Target, queuine tRNA-ribosyltransferase from Cyanobacteriota (possibly one domain of it): MFFYFSGLSEINDALMLKRASVNQVLVNPTKIHLSQGFLKVALDSNAYYHFRYGGTLDVIRYMEIAVSGNYAWISAPDVIGDPETTYQNWLTARRWLKQNFESSPVRMIPVWGWDTPKKFLNHYLQQSRIVGIGGLVMLMRQGKSKNLEERANLLRRGSANAYKILRQLKTLCQQYPQRFHIYGCNWTVALNHLRSLAYSTDSSLAWDGARYGLIIHTRNGKLIRTPAWELEFEGNREARCIACARNIRRFMAKR
Starting nanobody, numbered straight along the chain: QVQLQESGGGLVQPGGSLRLSCAASGSISSMNAMGWYRQDPGKGRELVALIQGDGKTLYAGSVKGRFTISRDNAKNTVYLEMSSLKPEDTAVYYCNANKLRPGGDVEFFWGQGTQVTVSS

Here is the predicted structure of the unmutated complex.
Amino acid sequence: MFFYFSGLSEINDALMLKRASVNQVLVNPTKIHLSQGFLKVALDSNAYYHFRYGGTLDVIRYMEIAVSGNYAWISAPDVIGDPETTYQNWLTARRWLKQNFESSPVRMIPVWGWDTPKKFLNHYLQQSRIVGIGGLVMLMRQGKSKNLEERANLLRRGSANAYKILRQLKTLCQQYPQRFHIYGCNWTVALNHLRSLAYSTDSSLAWDGARYGLIIHTRNGKLIRTPAWELEFEGNREARCIACARNIRRFMAKR
Amino acid sequence: QVQLQESGGGLVQPGGSLRLSCAASGSISSMNAMGWYRQDPGKGRELVALIQGDGKTLYAGSVKGRFTISRDNAKNTVYLEMSSLKPEDTAVYYCNANKLRPGGDVEFFWGQGTQVTVSS
């Protein structure tokens, strides 16, 4: 499974990934400046809502940004919660490329929102070798609350729901092997299950080293999270992030 | 704020040649890409050619093989060499640049345009 490191916010994040010998990143248009010096860069349209600064964002402006750089692939511009507009954006972007170029200068993939009508997934599967699956991050997040009872309920429901979604996603990836890019797969259990089934994924898991004091590493052929103190890890938060990124890269390079 | 000024437009016969220039008020070496668009009255702007910071070029299918984009960083100028011109190339030609902004959208800059007319 091809793996793209995501969640870069500032130049130091890019420097940490380079120290981990990371070669592949996914960025949105607001973060393209952080992608310099990586071997492969993918462009995500997830920043579409963030383009409201200065007015209406349109598909053509995104496509103009996409052709201005060297991307291994780009996401078609999606609208979260609006599968009809997402599909029309995909068609508009494809038409623009065909109208302007004899052969497309970019590899664009359509994005199917999880839990949206399957007719759109079927259209995308007929129109592209790779289809992105989005909208999973919010559905698979565990809730956070200062209310103890509410937090316990969110964690219980979130864990059961997350495993249900993973089971459904695994079934879908088994039906269409090597056809999907999974957006924002920030769960080690999901990575372990999908590694042989999905074509590619992106994840911000490397930053858990700084955020939670964890080391992400391989044990018994699986990617797991372990508190840094349990491993007698002697590095600072940057060293933890570099170790996580290196370990994830090595795990994804193995077959 | 970067200002872009086009020059070199005019009237030319079919099959003729023309060179457009785009002078920038500041350094072009920091631009993500620069290029040329064209527009007929009442229509949207159409991409003609791009040149990226690393020198890679892209052309619209309608001009590929006839037009050549280039840049001179020392002069802060981008050029469009046009040959084998057709009546369909008649348009206002706009210089464009885009710049990456940390934490913000890609910023686009536009010139005021120069008229190219291909007619007998």
């Amino acid at each position: 499974m091809f793996f793209y490191f995501s969640g870069l916010s500032e130049i130091n994040d890019a420097l940490m990934l380079k120290r981990a010998s990371v070669n592949q990143v996914l960025v949105n248009p607001t973060k393209i400046h952080l992608s310099q010096g990586f071997l492969k860069v993918a462009l995500d349209s997830n920043a579409y809502y963030h383009f409201r600064y200065g007015g209406t964002l349109d598909v053509i402006r995104y496509m103009e940004i996409a052709v201005s750089g060297n991307y291994a692939w780009i996401s078609a511009p999606d609208v979260i919660g609006d599968p009809e507009t997402t599909y029309q954006n995909w068609l508009t972007a494809r038409r623009w490329l065909k109208q302007n170029f004899e052969s497309s200068p970019v590899r664009m993939i359509p994005v199917w929102g999880w839990d949206t009508p399957k007719k759109f997934l079927n259209h995308y599967l007929q129109q592209s070798r790779i289809v992105g699956i989005g909208g999973l991050v919010m559905l698979m997040r565990q809730g956070k609350s200062k209310n103890l009872e509410e937090r316990a309920n969110l964690l219980r429901r979130g864990s059961a729901n997350a495993y249900k979604i993973l089971r459904q996603l695994k079934t879908l990836c088994q039906q269409y092997p090597q056809r999907f890019h999974i957006y924002g797969c920030n769960w080690t259990v999901a990575l372990n299950h999908l590694r042989s089934l999905a074509y590619s994924t992106d994840s911000s898991l490397a930053w858990d080293g700084a955020r939670y004091g964890l080391i992400i590493h391989t044990r018994n052929g699986k990617l797991i999270r372990t508190p840094a103190w349990e491993l007698e890890f002697e590095g600072n938060r940057e060293a933890r992030c570099i170790a996580c990124a290196r370990n994830i890269r090595r795990f994804m390079a193995k077959r | 704020q970067v200002q872009l000024q086009e020059s070199g437009g005019g009237l030319v016969q079919p099959g003729g040649s023309l060179r457009l220039s785009c002078a920038a008020s500041g350094s072009i070496s920091s631009m993500n890409a620069m290029g040329w668009y064209r527009q007929d009255p009442g229509k949207g702007r159409e991409l003609v050619a791009l040149i990226q910071g690393d020198g890679k070029t892209l052309y619209a299918g309608s001009v590929k093989g006839r037009f050549t984009i280039s840049r001179d960083n020392a002069k802060n100028t981008v050029y469009l060499e046009m040959s084998s011109l057709k009546p369909e190339d008649t348009a206002v030609y706009y210089c464009n640049a885009n710049k990456l902004r940390p934490g913000g959208d890609v910023e686009f800059f536009w010139g005021q345009g120069t008229q190219v007319t291909v007619s007998s």

Every structure and binding effect described here was computed; nothing was measured at the bench.

## Trial 1: Gly104 to Val

Gly104 sat in CDR3, the nanobody's third binding loop, and made only slight contact with the target's Pro29 and Thr30. The substitution gave this position a small, branched, nonpolar side chain.

Relative to the baseline, Gly104 to Val was predicted to strengthen the association with the target, so it was carried forward. Val104 still only grazed Pro29 and Thr30, while the binder's Leu50 now also packed against the target's Ser68. A little extra nonpolar surface probably helped here, though the contacts changed too little to prove it.

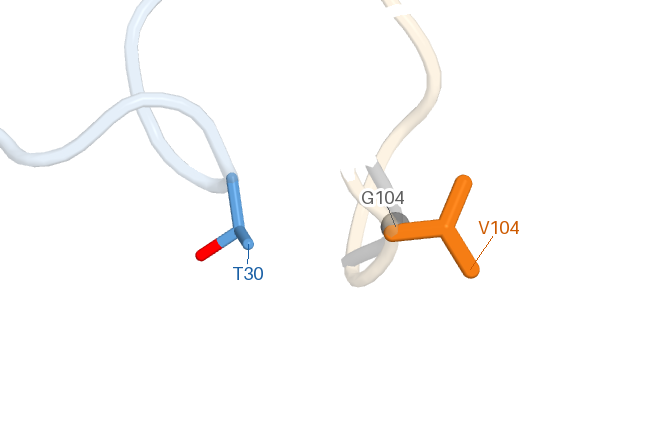
Gly104 to Val beside the target's Thr30, with the old side chain in gray, the new one in orange and the target in blue. Only one of the repeated predictions is pictured each time, with dashes for its possible hydrogen bonds; the text follows the consensus of the predictions, so the two can differ.

## Trial 2: Asn98 to Ile

Asn98, also in CDR3, had a light contact with the target's Ser68. The substitution exchanged a polar amide for a greasy, branched side chain of similar size.

All told, the Ile98 variant was predicted to bind the target far more weakly, and the baseline stayed put. The model did not settle on a reliable placement for this variant, so there were no new contacts to read. One plausible reason is that Ile cannot hydrogen-bond to Ser68 through its side chain, as Asn can.

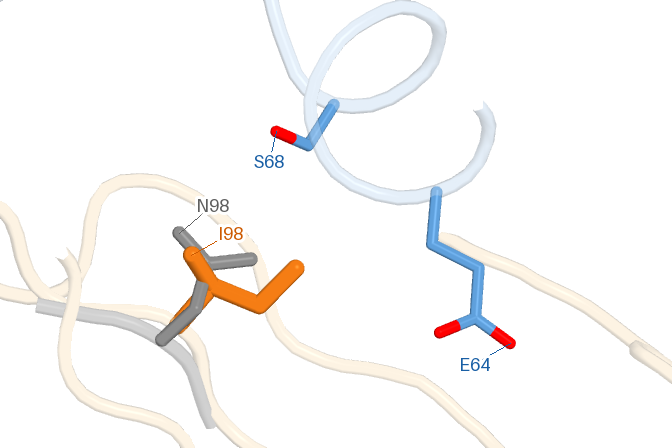
Asn98 to Ile, shown with the target's Glu64 and Ser68.

## Trial 3: Lys56 to His and Val106 to Glu

Two substitutions came together. Lys56, in CDR2, lay against the target's Asn70. Val106, in CDR3, packed on the target's Ile65 and used its own backbone to hydrogen-bond with Arg61.

For Lys56 to His with Val106 to Glu, the model expected binding to fall sharply, so neither was kept. No dependable arrangement at the interface came out of the prediction. A likely contributor is Glu106, which would put a negative charge where Val had met nonpolar Ile65, but the trial cannot separate its effect from that of His56.

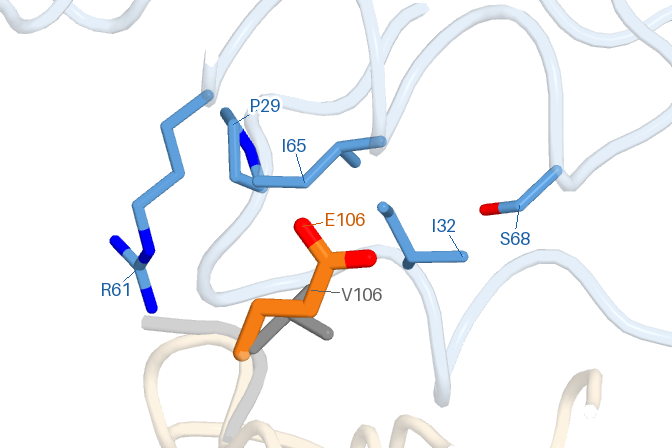
Val106 to Glu, laid onto the earlier design's pose, near the target's Pro29, Ile32, Arg61, Ile65 and Ser68.

## Trial 4: Asn98 to Ile and Val106 to Pro

Ile98 was tried again, this time with Pro at 106. In the baseline, Asn98 still lightly touched the target's Ser68, and Val106 still had its packing on Ile65 and its backbone hydrogen bond to Arg61.

Relative to the baseline, Asn98 to Ile plus Val106 to Pro was predicted to strengthen the association with the target, and the pair became the new baseline. Ile98 kept the light Ser68 contact. Pro106 packed on Pro29 and Ile65, giving up the bond to Arg61, while the binder's Gly103 gained a backbone-to-backbone hydrogen bond with the target's Thr30. Since Ile98 alone had fared badly, the gain seems to depend on Pro106, perhaps through its rigid, nonpolar ring; Pro106 was not tested alone.

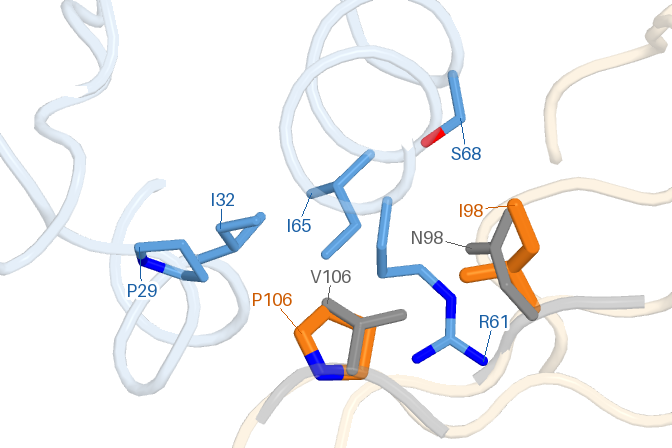
Val106 to Pro and Asn98 to Ile, with the target's Pro29, Ile32, Arg61, Ile65 and Ser68.

## Trial 5: Lys56 to Pro

Lys56 in CDR2 now made only a glancing contact with the target's Asn70. The substitution removed its long, charged side chain and put a stiff ring in its place.

All told, the Pro56 variant was predicted to bind the target far more weakly, and Lys56 was retained. The variant's pose was too uncertain to supply contacts. Pro has no side-chain group that can hydrogen-bond to Asn70, which may be part of the problem, although so light a contact hardly explains so large a drop.

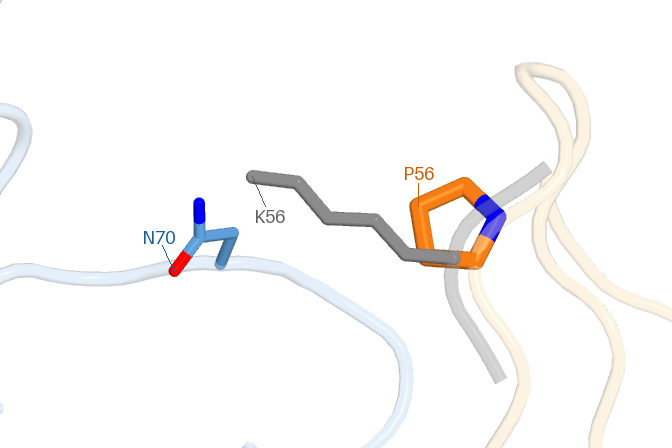
Lys56 to Pro, facing the target's Asn70.

## Trial 6: Asp105 to Gly

Asp105, near the tip of CDR3, brushed the target's Pro29 and Thr30. The substitution deleted its charged side chain altogether.

For Asp105 to Gly, the model expected binding to fall, so Asp105 stayed in the baseline. Gly105 remained near the same two residues. The binder's Arg45 picked up a salt bridge with the target's Glu64, but Gly103 lost its backbone hydrogen bond with Thr30. Gly is unusually flexible, so a looser loop is a reasonable guess at the cause.

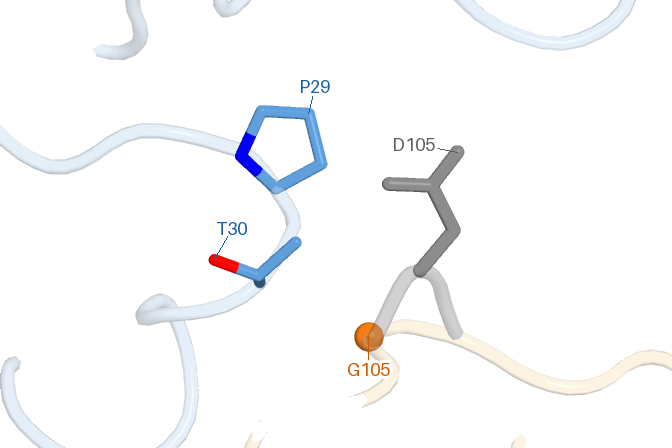
Asp105 to Gly, alongside the target's Pro29 and Thr30.

## Trial 7: Phe108 to Asp

Phe108, at the far end of CDR3, packed its aromatic ring on the target's Arg61, Glu64 and Ile65. The substitution replaced that ring with a short, negatively charged side chain.

Relative to the baseline, Phe108 to Asp was predicted to weaken the association with the target severely, and it was dropped. The model gave no trustworthy pose to compare. The likely reason is the loss of a broad nonpolar surface, which Asp is too small and too polar to replace.

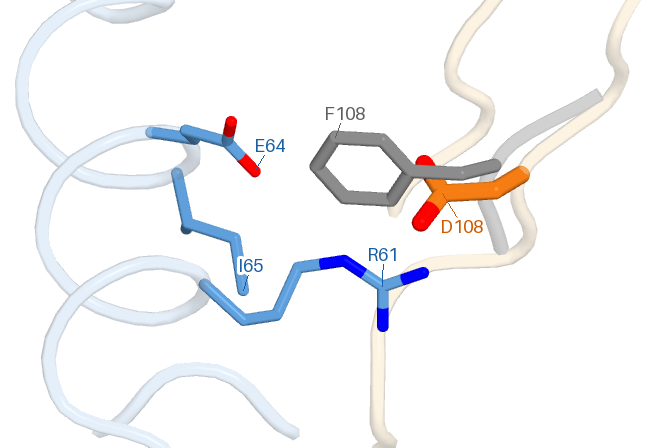
Phe108 to Asp, laid onto the earlier design's pose, with the target's Arg61, Glu64 and Ile65.

## Trial 8: Gln52 to Val

Gln52 in CDR2 packed against the target's Ser68 and Gly69. The substitution kept some bulk but removed the amide.

All told, the Val52 variant was predicted to bind the target far more weakly, so Gln52 remained. Its interface could not be placed with confidence. This polar stretch of the target probably suits a side chain that can hydrogen-bond, which Val cannot do.

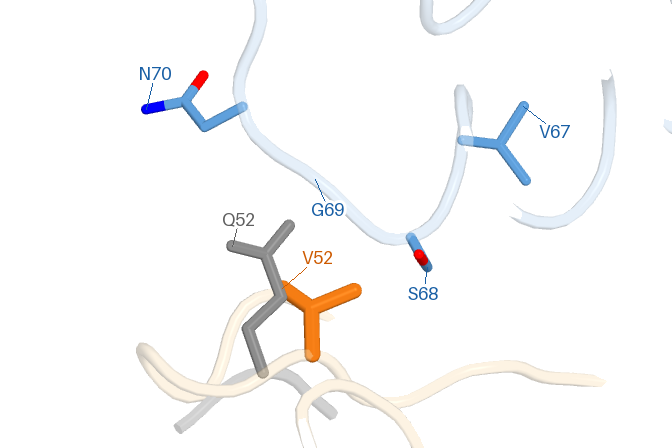
Gln52 to Val, with the target's Val67, Ser68, Gly69 and Asn70.

## Trial 9: Gly103 to Tyr

Gly103 in CDR3 contributed through its backbone, hydrogen-bonding with the backbone of the target's Thr30. The substitution added a large aromatic side chain.

For Gly103 to Tyr, the model expected binding to hold about level, and the baseline was left as it was. Tyr103 kept the backbone bond and packed on the target's Glu10, Lys31 and His33; the binder's Ala33 also packed on Ser68. The contacts do not explain why so much added surface brought no predicted gain.

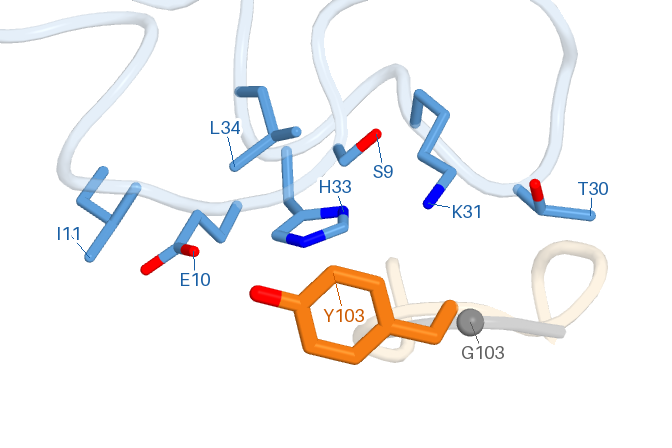
Gly103 to Tyr, among the target's Ser9, Glu10, Ile11, Thr30, Lys31, His33 and Leu34.

## Trial 10: Asn32 to Phe

Asn32, in CDR1, had only a slight contact with the target's Ser68. The substitution traded its small amide for an aromatic ring.

Relative to the baseline, Asn32 to Phe was predicted to strengthen the association with the target, and it was carried forward. Phe32 packed on Ile32, Ser68 and Gly69 of the target. The larger nonpolar surface, particularly against Ile32, probably accounts for the improvement.

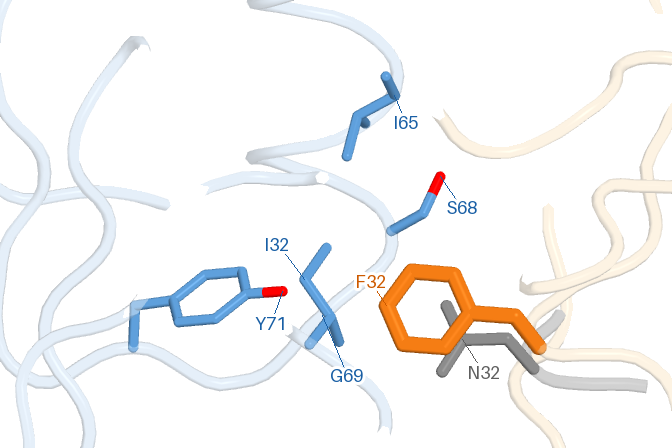
Asn32 to Phe, near the target's Ile32, Ile65, Ser68, Gly69 and Tyr71.

## Trial 11: Phe32 to Glu and Pro106 to Val

This pair changed Phe32, which packed on the target's Ile32, Ser68 and Gly69, and returned position 106 from Pro to Val. Pro106 had been packing on Pro29 and Ile65.

All told, the Glu32 and Val106 variant was predicted to bind the target far more weakly, so both baseline residues stayed. Glu32 made only slight contact with Ser68, Gly69 and Tyr71. Val106 held its packing and regained the backbone hydrogen bond to Arg61, but Gly103 lost its bond with Thr30. Swapping an aromatic ring for a charge beside Ile32 is a likely cause, though the share due to Val106 is unknown.

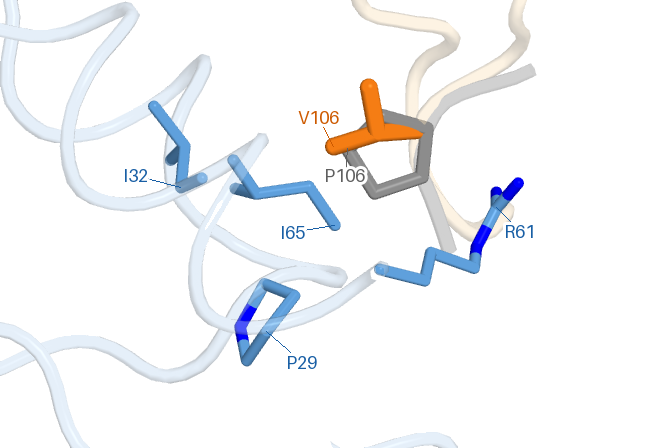
Pro106 to Val, with the target's Pro29, Ile32, Arg61 and Ile65.

## Trial 12: Ile98 to Val

Ile98 in CDR3 lightly touched the target's Ser68. The substitution trimmed it slightly while keeping it branched and nonpolar.

For Ile98 to Val, the model expected binding to hold about level, and Ile98 was kept. Val98 made the same light contact, which fits so small a change in size at a spot with little contact.

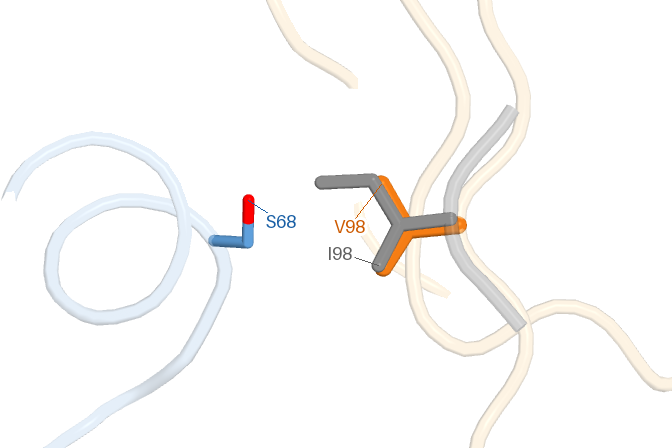
Ile98 to Val, beside the target's Ser68.

## Trial 13: Pro102 to Tyr and Phe108 to Asn

Both substitutions were in CDR3. Pro102 packed on the target's His33, and Phe108 packed on Arg61, Glu64 and Ile65.

Relative to the baseline, Pro102 to Tyr with Phe108 to Asn was predicted to weaken the association with the target, and neither was adopted. Tyr102 packed on Glu10 as well as His33. Asn108 packed on and hydrogen-bonded to Arg61, but no longer packed on Glu64 or Ile65. The lost aromatic surface at 108 is the likelier culprit, though the two effects were not separated.

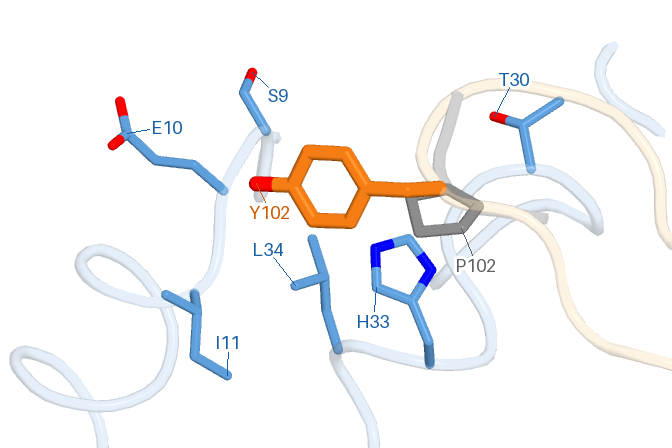
Pro102 to Tyr, near the target's Ser9, Glu10, Ile11, Thr30, His33 and Leu34.

## Trial 14: Leu58 to Val and Val104 to Tyr

Leu58, in CDR2, packed on the target's Val67, Phe101 and Pro105. Val104, in CDR3, just reached Pro29 and Thr30.

All told, the Val58 and Tyr104 variant was predicted to bind the target about as well as the baseline, which was left unchanged. Val58 kept Phe101 and Pro105 but lost Val67, as might be expected of a shorter side chain. Tyr104 still made only slight contact with Pro29 and Thr30. Whether one change offset the other cannot be told.

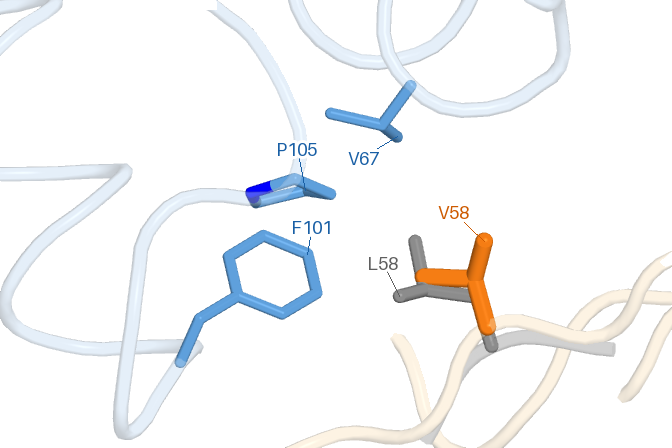
Leu58 to Val, with the target's Val67, Phe101 and Pro105.

## Trial 15: Phe32 to Met and Leu100 to Gly

Phe32 in CDR1 packed on the target's Ile32, Ser68 and Gly69. Leu100 in CDR3 packed on Ile32 and His33.

For Phe32 to Met with Leu100 to Gly, the model expected binding to fall, so the baseline stood. Met32 packed only on Ile32, and Gly100 had no lasting contact. Ala33 packed on Ser68 and Tyr37 hydrogen-bonded to Glu64, but Gln52 lost its bond to Asn70 and moved another from the backbone of Ser68 to that of Val67. Lost nonpolar surface around Ile32 is the probable reason, with the two substitutions' shares unresolved.

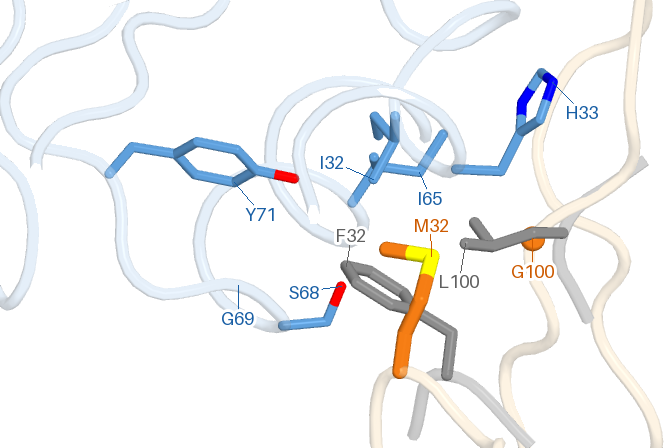
Phe32 to Met and Leu100 to Gly, with the target's Ile32, His33, Ile65, Ser68, Gly69 and Tyr71.

## The final design and what this target wants

The best design was the baseline left by trial 10, carrying Phe32, Ile98, Val104 and Pro106. It was predicted to bind far more strongly than the starting nanobody.

Final nanobody: QVQLQESGGGLVQPGGSLRLSCAASGSISSMFAMGWYRQDPGKGRELVALIQGDGKTLYAGSVKGRFTISRDNAKNTVYLEMSSLKPEDTAVYYCNAIKLRPGVDPEFFWGQGTQVTVSS

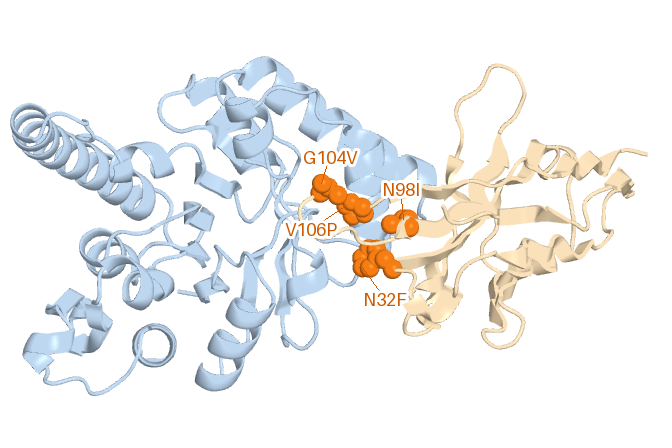
The whole final complex, with the target in pale blue, the binder in pale orange and the side chains that differ from the start as orange spheres.

The predictions favored nonpolar surface at both ends of the site. Phe108 covered the target's Arg61, Glu64 and Ile65, and both polar replacements did worse, although Asn came with a second change. Phe32 covered Ile32, Ser68 and Gly69 and beat Asn outright; Glu and Met also lost there, each with a partner. Leu100 appeared useful against Ile32 and His33, but was never tested alone.

Between those ends, the target's Ser68 to Asn70 stretch favored polar partners. Gln52 should stay able to hydrogen-bond, and Lys56 is best left alone: Pro failed there, as did His in a pair.

In the rest of CDR3, Pro106 looked good alongside Ile98, and a charge at 106 looked risky. Ile98 should not be judged apart from its surroundings, since it failed before Pro106 arrived, while Val served equally well afterward. Asp105 was better kept than cut back to Gly. Position 104 gained from Val over Gly, and position 103 tolerated Tyr without benefit, a reminder that more contact did not always mean stronger predicted binding.